# Antibody mutants against a helix-turn-helix protein

The target was a helix-turn-helix domain-containing protein from Eubacterium coprostanoligenes.

Target sequence: MIFAIIRLANEVAYIKFDENLRAFRKQKEFSQEYLAEKMNVSRQTISKWENGTAMPDLKKLTDLATLFDVSMDELLGTKLTS

Starting Fv, with heavy chain (HC) and light chain (LC) each numbered sequentially: VH: QVQLQESGPGLVKPSETLSLTCTVSGGSISNRKYYWGWIRQPPGKGLEWIGSIRSSGFTEYNPSLKSRVTISVDTSKNQFSLKMNSMTAADTAVYYCARLAWVIDDDDDGAGTYYLDYWGQGTLVTVSS VL: QSALTQPPSVSGAPGQRVAISCTGSSAFTGSAITVHWYQQLPRTAPKLLIYGNSKRPSGVPDRFSGSQSGTSASLVITGLQPEDEADYFCQSHDDDTDALVFGTGTKVTVL

Predicted starting complex, target first:
């Protein structure tokens, strides 16, 4: 059940996460290099996340949500409606 | 093979809004790995990126033009469009649409980047009173 | 200031080698660049010539080659042909704005 829920959220997140990450990074005026340093990953990893060719694990997703001061739903592009 | 074709008026009066459409054939605009962009070239001058859009509606704009540019996509028609407000003589140019593809070199320190693999043939837009 | 600077013109006789530089100012903060090249024949749209610094798309002759070192890139045309007379533009990213940036353009003249 948990893996099925995570997989479904990742499909939605894959559609929106890459665009949301890029938007949040630009809103904070972070370079890709600076975000990579903050996340302890390579700039190439940030580039792949923002292009949609790679997805961070749950731990990195949580760290991103904290760094940008947003909810997991805002980060993934999943919005709980009523 | 993917082909792009610009359409719209070739003459715009000063202060009015330019409206152009790019029709994509031989491929789908809905493939979200691509961006779809507008580029312009004043006669005898260099190339300037205006902005780009994904099929999701996510846009990126040239900061120098952002305040007066809107790019939109219509996936049901396999088209994307440019609107540019407050046109002046300095906006006279050939306007191109293009497909943006992504590349990254795993052996390089650099990030991935976008390049323009297919271009439309261009449409001249003249701003004249 | 986001700019990719190219020489305004270069020339060579048929069969010769020409090189076009593409040098960044503020667009190349911190890292090696990735540069793409476009050929624009007179009164035509630009056409992709080289991408990812050195990759040739199908149909581009191997006498066109690209390379990169630091914040500078180069397009080399060997065995120069009359049909190579065109404008050539480099393109990359501006790290400060994440915008696509074109070079100033180079006219290649075949003597």

All structures and binding changes described here were computed, not measured.

## HC Trp102→Ser

HC Trp102, in CDR-H3, lay against target Ser47, Lys48, Asn51 and Thr53. According to the structural model, serine decreased binding, so the starting design remained the current lead. Serine only grazed target Asn51, and HC Ile104 and Asp105 lost contacts too. The large ring had probably both covered this patch and steadied the loop.

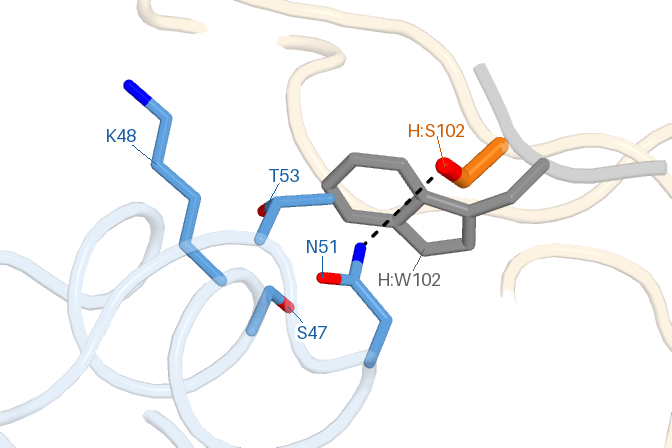
HC Trp102→Ser beside target Ser47, Lys48, Asn51 and Thr53, with the old side chain gray, the new one orange and target residues blue. Only one of the repeated predictions is pictured each time, with dashes for its possible hydrogen bonds; only those that persist from model to model count as bonds in the text.

## HC Gly112→Asn

HC Gly112, also in CDR-H3, hydrogen-bonded through its backbone to target Ser47. On a computed first look, asparagine seemed to hurt binding badly. The mutant could not be placed reliably on the target. Glycine fits tight spaces and unusual backbone angles, and either property may have mattered.

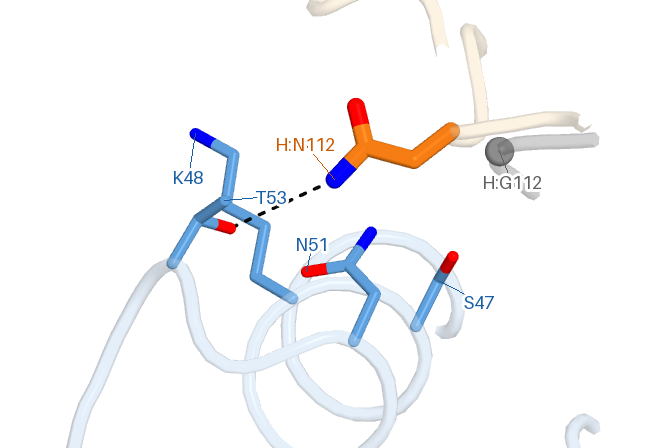
HC Gly112→Asn near target Ser47, Lys48, Asn51 and Thr53.

## HC Glu60→Arg + HC Ile104→Leu + HC Tyr114→Arg + LC Asp95→Thr

HC Glu60 formed salt bridges with target Arg22 and Lys26, as LC Asp95 did with target Arg43. HC Ile104 rested on target Gln44 and Lys48, and HC Tyr114 hydrogen-bonded to target Asn51.

This mutant was predicted to bind far worse, and no trustworthy complex emerged. Removing acids and adding arginines opposite a basic surface plausibly caused repulsion, though no single mutation could be blamed.

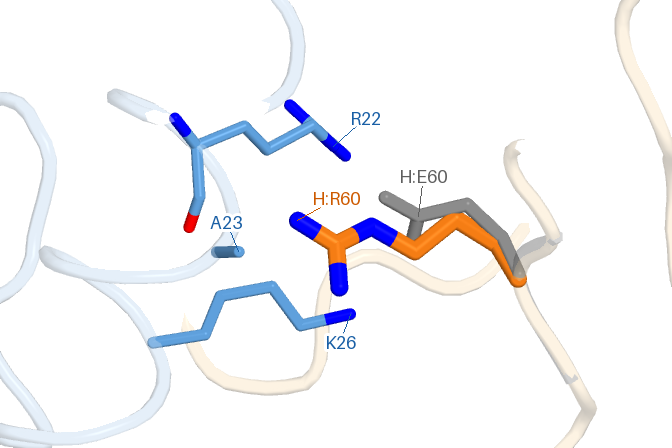
HC Glu60→Arg, overlaid on the lead's pose, with target Arg22, Ala23 and Lys26.

## HC Tyr35→Gln

HC Tyr35, in CDR-H1, only brushed target Arg22. Introducing glutamine raised the predicted affinity, and this mutant became the current lead.

Glutamine made no lasting target contact. HC Arg54 gained a hydrogen bond to the backbone of target Glu50, while approaching the like-charged target Arg22. LC Asp94 replaced LC Asp95 in pairing with target Arg43, and LC Asp98 lost its salt bridge to target Arg25. The benefit was probably indirect, with removal of the ring letting neighbors resettle.

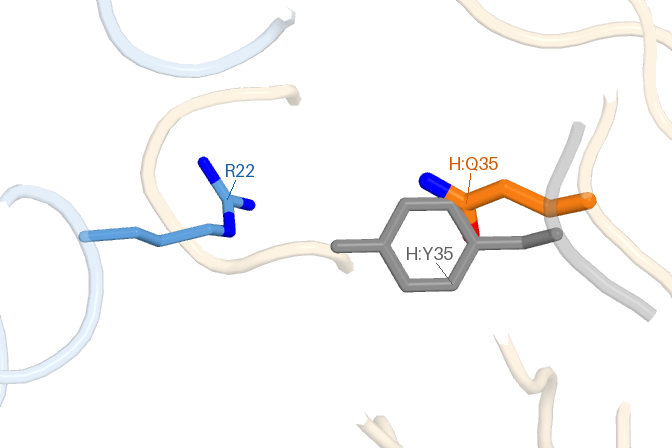
HC Tyr35→Gln near target Arg22.

## HC Asp108→Ser

The backbone of HC Asp108, in CDR-H3, hydrogen-bonded to target Gln44. With serine, the modelled complex was likely looser than the current lead's. Yet that bond survived and LC Asp98 gained a salt bridge to target Lys26, so the contacts did not explain the decline.

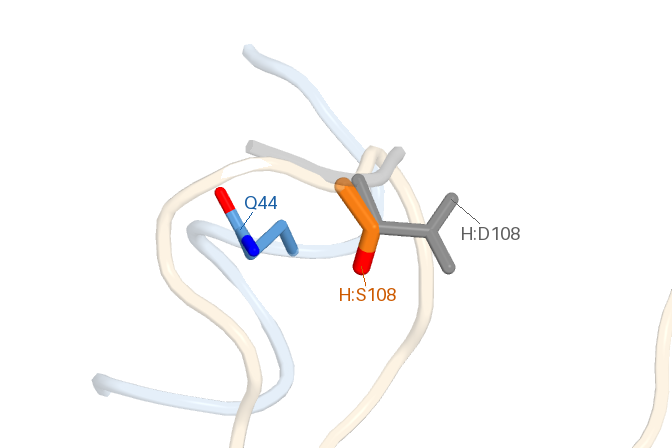
HC Asp108→Ser beside target Gln44.

## HC Trp102→Phe + HC Asp108→Ser + HC Leu116→Phe + LC His93→Asp

In the current lead, HC Trp102 touched target Lys48, Asn51 and Thr53, and HC Asp108 bonded to target Gln44. HC Leu116 and LC His93 had no consistent target contact. Checked in silico, the combination looked like an upgrade, and it was carried forward whole.

HC Phe102 settled against target Ser47 and Asn51, HC Ser108 kept the backbone bond, and the other new residues stayed off the target. HC Glu60 now leaned on target Arg22 and LC Thr29 bonded to target Arg43, while LC Asp94 and Asp95 lost their respective salt bridges to target Arg43 and Arg22. Since HC Asp108→Ser alone had been unfavorable, its companions presumably compensated, but their separate effects were unknown.

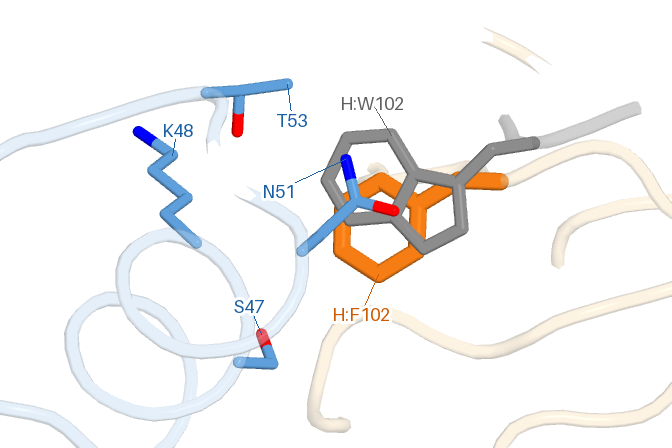
HC Trp102→Phe with target Ser47, Lys48, Asn51 and Thr53.

## HC Arg54→Asn

HC Arg54, in CDR-H2 and close to target Arg22, paired with target Asp18, lay along Glu19 and hydrogen-bonded to the Glu50 backbone. The model indicated that asparagine sharply decreased binding, and the mutant was dropped. Its placement was uncertain. A short, neutral amide probably lacked both the reach and the charge for this acidic patch.

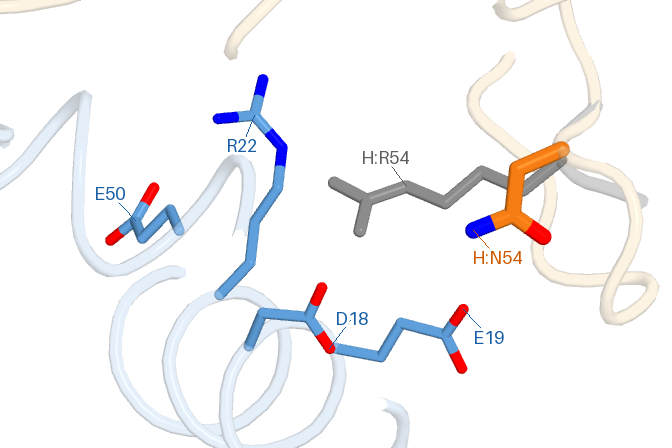
HC Arg54→Asn, overlaid on the lead's pose, with target Asp18, Glu19, Arg22 and Glu50.

## HC Asp109→Glu

HC Asp109, in CDR-H3, made only glancing contact with target Gln44. Glutamate seemed binding-neutral in the prediction, and the lead stood. The contact stayed marginal, although LC Asp95 gained a hydrogen bond to the backbone of target Gln32. Lengthening a peripheral side chain without changing its charge apparently mattered little.

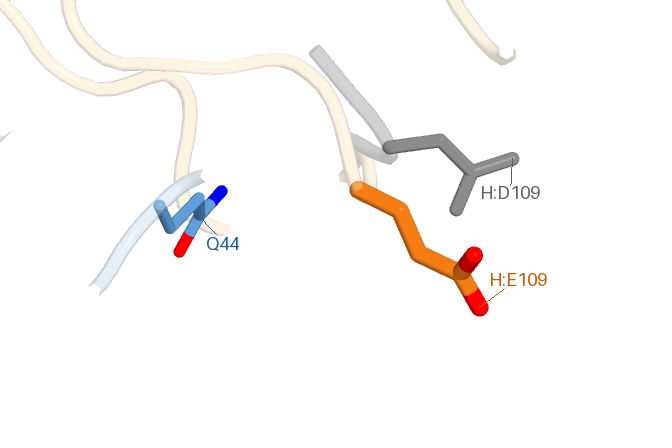
HC Asp109→Glu near target Gln44.

## HC Arg32→Phe + HC Ser56→Phe + HC Phe102→Met + LC Asp95→Glu

HC Arg32 rested on target Ile15, HC Ser56 hydrogen-bonded to target Glu19, and HC Phe102 covered target Ser47 and Asn51. LC Asp95 paired with target Arg43, near target Glu33.

The mutant probably bound far worse, judging by the model, which found no dependable arrangement. Bulky nonpolar rings may have suited the acidic patch poorly, but the mutations' effects could not be separated.

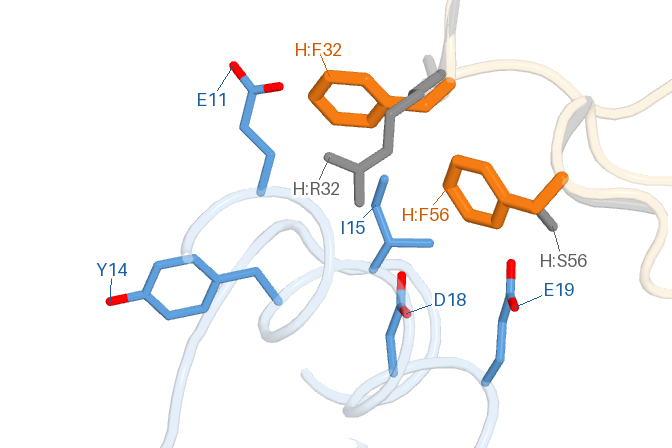
HC Arg32→Phe + HC Ser56→Phe, overlaid on the lead's pose, near target Ile15, Asp18 and Glu19.

## HC Ser108→Tyr

HC Ser108 held a backbone hydrogen bond to target Gln44. Introducing tyrosine kept the predicted affinity about level, so serine stayed. The bond disappeared, while HC Tyr114 gained packing against target Asn51. Either these changes offset each other or the bond contributed little.

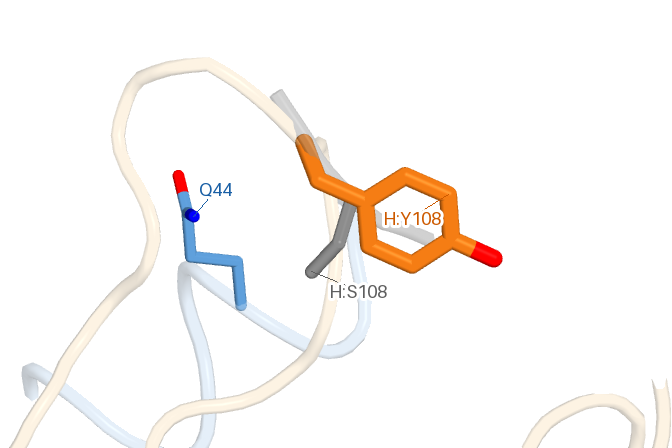
HC Ser108→Tyr near target Gln44.

## LC Ala32→Gly

LC Ala32, in CDR-L1, scarcely reached target Arg43. The complex bearing glycine was predicted to be tighter, making this mutant the current lead.

Glycine had no steady contact itself, and LC Thr29 lost its bond to target Arg43. However, LC Asp93 formed a salt bridge with that arginine. LC Asp95 escaped its unfavorable approach to target Glu33, nestled against target Ser31 and bonded to the target Gln32 backbone. Deleting the methyl group may have given these CDR-L3 acids room to settle.

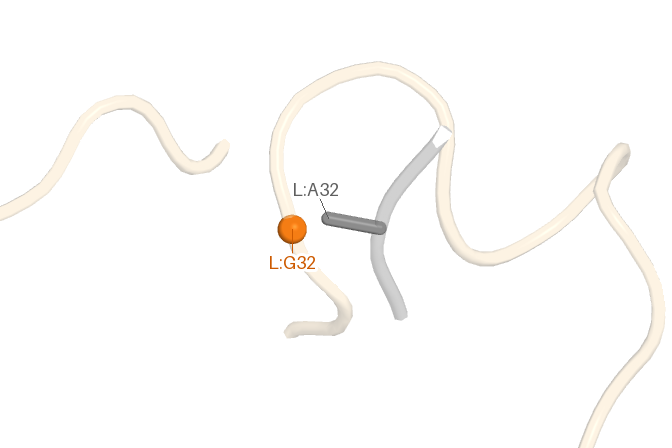
Close-up of LC Ala32→Gly, with no target residue near enough to be drawn.

## HC Gly112→Ala

HC Gly112 still made its backbone bond to target Ser47. Checked in silico, alanine looked like a downgrade. That bond persisted, but HC Phe102 shifted from target Ser47 to Thr53, HC Tyr114 lost its bond to target Asn51, and LC Asp93 released target Arg43. New LC contacts with target Lys26 did not compensate. Even a methyl group seemed to disturb the fit.

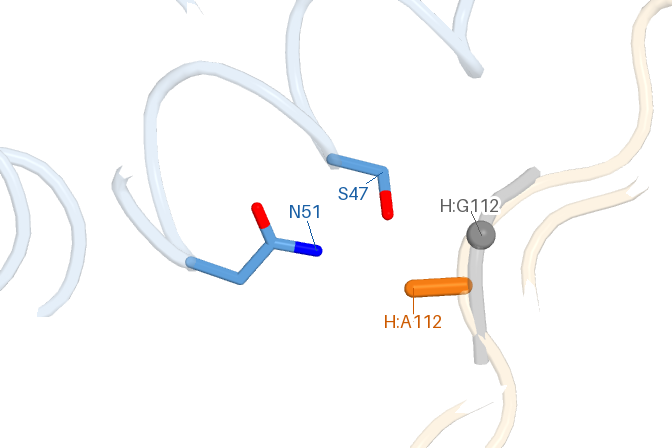
HC Gly112→Ala with target Ser47 and Asn51.

## HC Arg32→Tyr + HC Arg54→His + HC Ser108→Lys + LC Ser31→His

Both HC arginines formed salt bridges with target Asp18, besides their other contacts. HC Ser108 now only skimmed target Gln44, as LC Ser31 did target Glu33 and Arg43.

According to the model, these mutations greatly decreased binding, and the complex could not be assembled convincingly. Losing positive charge opposite target Asp18 was a plausible cause, consistent with HC Arg54→Asn, though not isolated here.

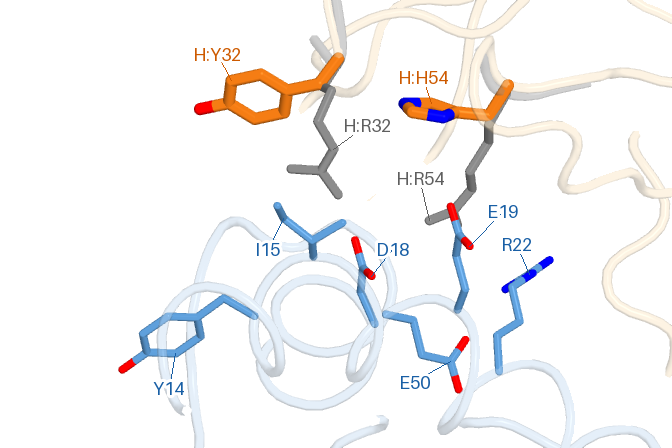
HC Arg54→His + HC Arg32→Tyr, overlaid on the lead's pose, near target Ile15, Asp18, Glu19 and Glu50.

## LC Asp95→Glu

LC Asp95 fitted against target Ser31, Gln32 and Arg43, pairing with the arginine and hydrogen-bonding to the Gln32 and Glu33 backbones. Glutamate seemed to hurt predicted binding. It retained only the Arg43 contacts, and LC Asp93 lost its own bridge there, although LC Asp98 gained one to target Lys26. With charge unchanged, the extra length probably spoiled the hydrogen-bond geometry.

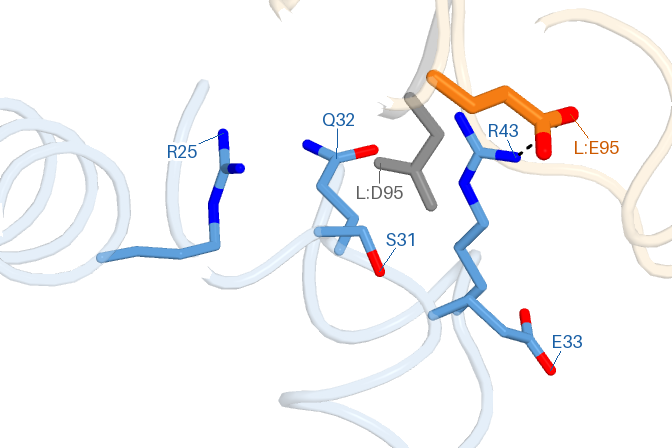
LC Asp95→Glu with target Ser31, Gln32, Glu33 and Arg43.

## HC Gly112→Arg

HC Gly112 lay close to the target helix, bonded to its Ser47. The arginine mutant was expected to bind far worse. Side-chain packing against that serine replaced the backbone bond, HC Ile104 and Gly110 lost hold of target Gln44, and LC Asp93 lost target Arg43. The long side chain probably wedged the loop away.

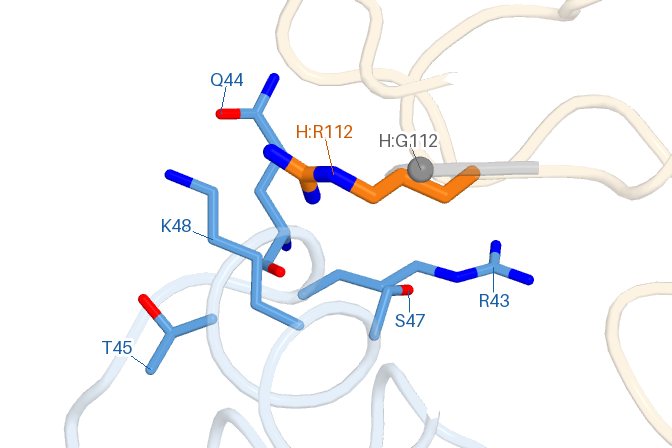
HC Gly112→Arg with target Arg43, Gln44, Ser47 and Lys48.

## HC Phe58→Trp

HC Phe58, in CDR-H2, lay across target Glu19 and Arg22. Introducing tryptophan lowered the computed affinity, so phenylalanine was retained. The larger ring kept target Glu19 but traded Arg22 for Ala23. Losing the aromatic contact with arginine may have outweighed new salt bridges from HC Arg54 to target Glu19 and LC Asp98 to target Lys26.

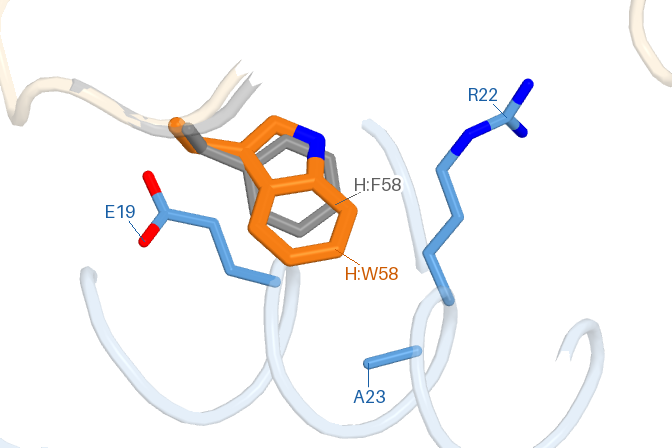
HC Phe58→Trp with target Glu19, Arg22 and Ala23.

## HC Gly112→Leu

The current lead again offered the HC Gly112 backbone to target Ser47. With leucine, the predicted complex was likely much looser, and its geometry was unresolved. Polar, charged and nonpolar replacements had all fared poorly, alanine least so, suggesting a limit set by space or backbone shape.

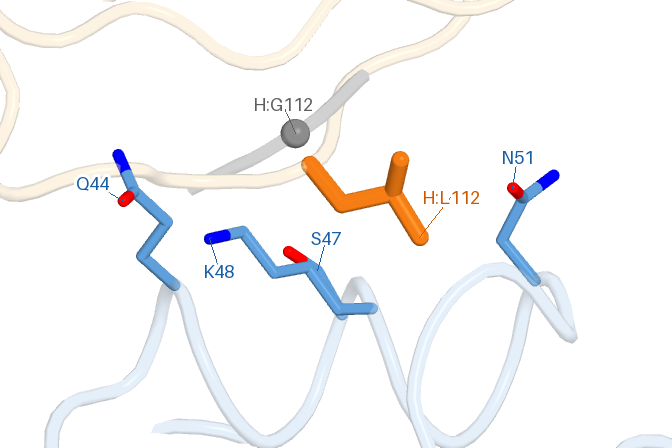
HC Gly112→Leu, overlaid on the lead's pose, with target Gln44, Ser47, Lys48 and Asn51.

## The final design

The best design carried HC Tyr35→Gln + HC Trp102→Phe + HC Asp108→Ser + HC Leu116→Phe + LC Ala32→Gly + LC His93→Asp. It was predicted to bind far better than the start, with a confidently modelled interface.

Final sequences: VH: QVQLQESGPGLVKPSETLSLTCTVSGGSISNRKYQWGWIRQPPGKGLEWIGSIRSSGFTEYNPSLKSRVTISVDTSKNQFSLKMNSMTAADTAVYYCARLAFVIDDDSDGAGTYYFDYWGQGTLVTVSS VL: QSALTQPPSVSGAPGQRVAISCTGSSAFTGSGITVHWYQQLPRTAPKLLIYGNSKRPSGVPDRFSGSQSGTSASLVITGLQPEDEADYFCQSDDDDTDALVFGTGTKVTVL

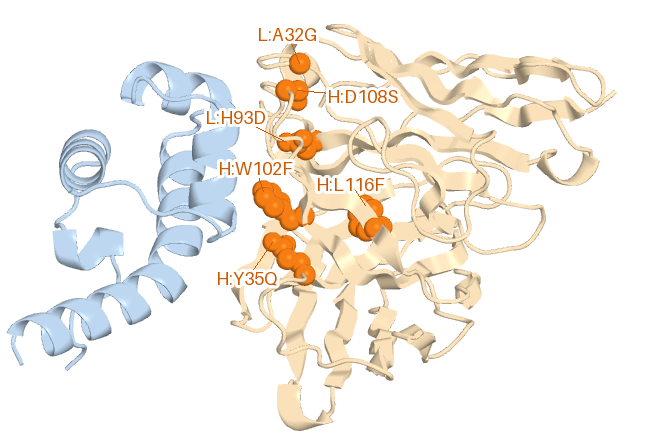
The final complex, with the target pale blue, the binder pale orange and side chains differing from the start as orange spheres.

## What the target wants from a binder

The predictions favored matching charge patch by patch. Target Asp18 and Glu19 suited arginine at HC 54, supported in the model by HC Arg32 and Ser56. Target Arg22, Arg25, Lys26 and Arg43 were met by acids: HC Glu60 and LC Asp93, Asp95 and Asp98. At LC 95, the shorter aspartate was preferred.

Packing favored phenylalanine at HC 58, over target Glu19 and Arg22, and an aromatic ring at HC 102, by target Ser47 and Asn51. HC Ile104, Gly110, Ala111 and Tyr114 completed the grip on that helix, with glycine at HC 112 allowing a close approach. At the margins, smaller residues at HC 35 and LC 32 appeared to help neighboring contacts.

The predictions argued against any side chain tried at HC 112, shrinking HC 102 to serine, enlarging HC 58, lengthening LC 95 and removing the positive charge at HC 54.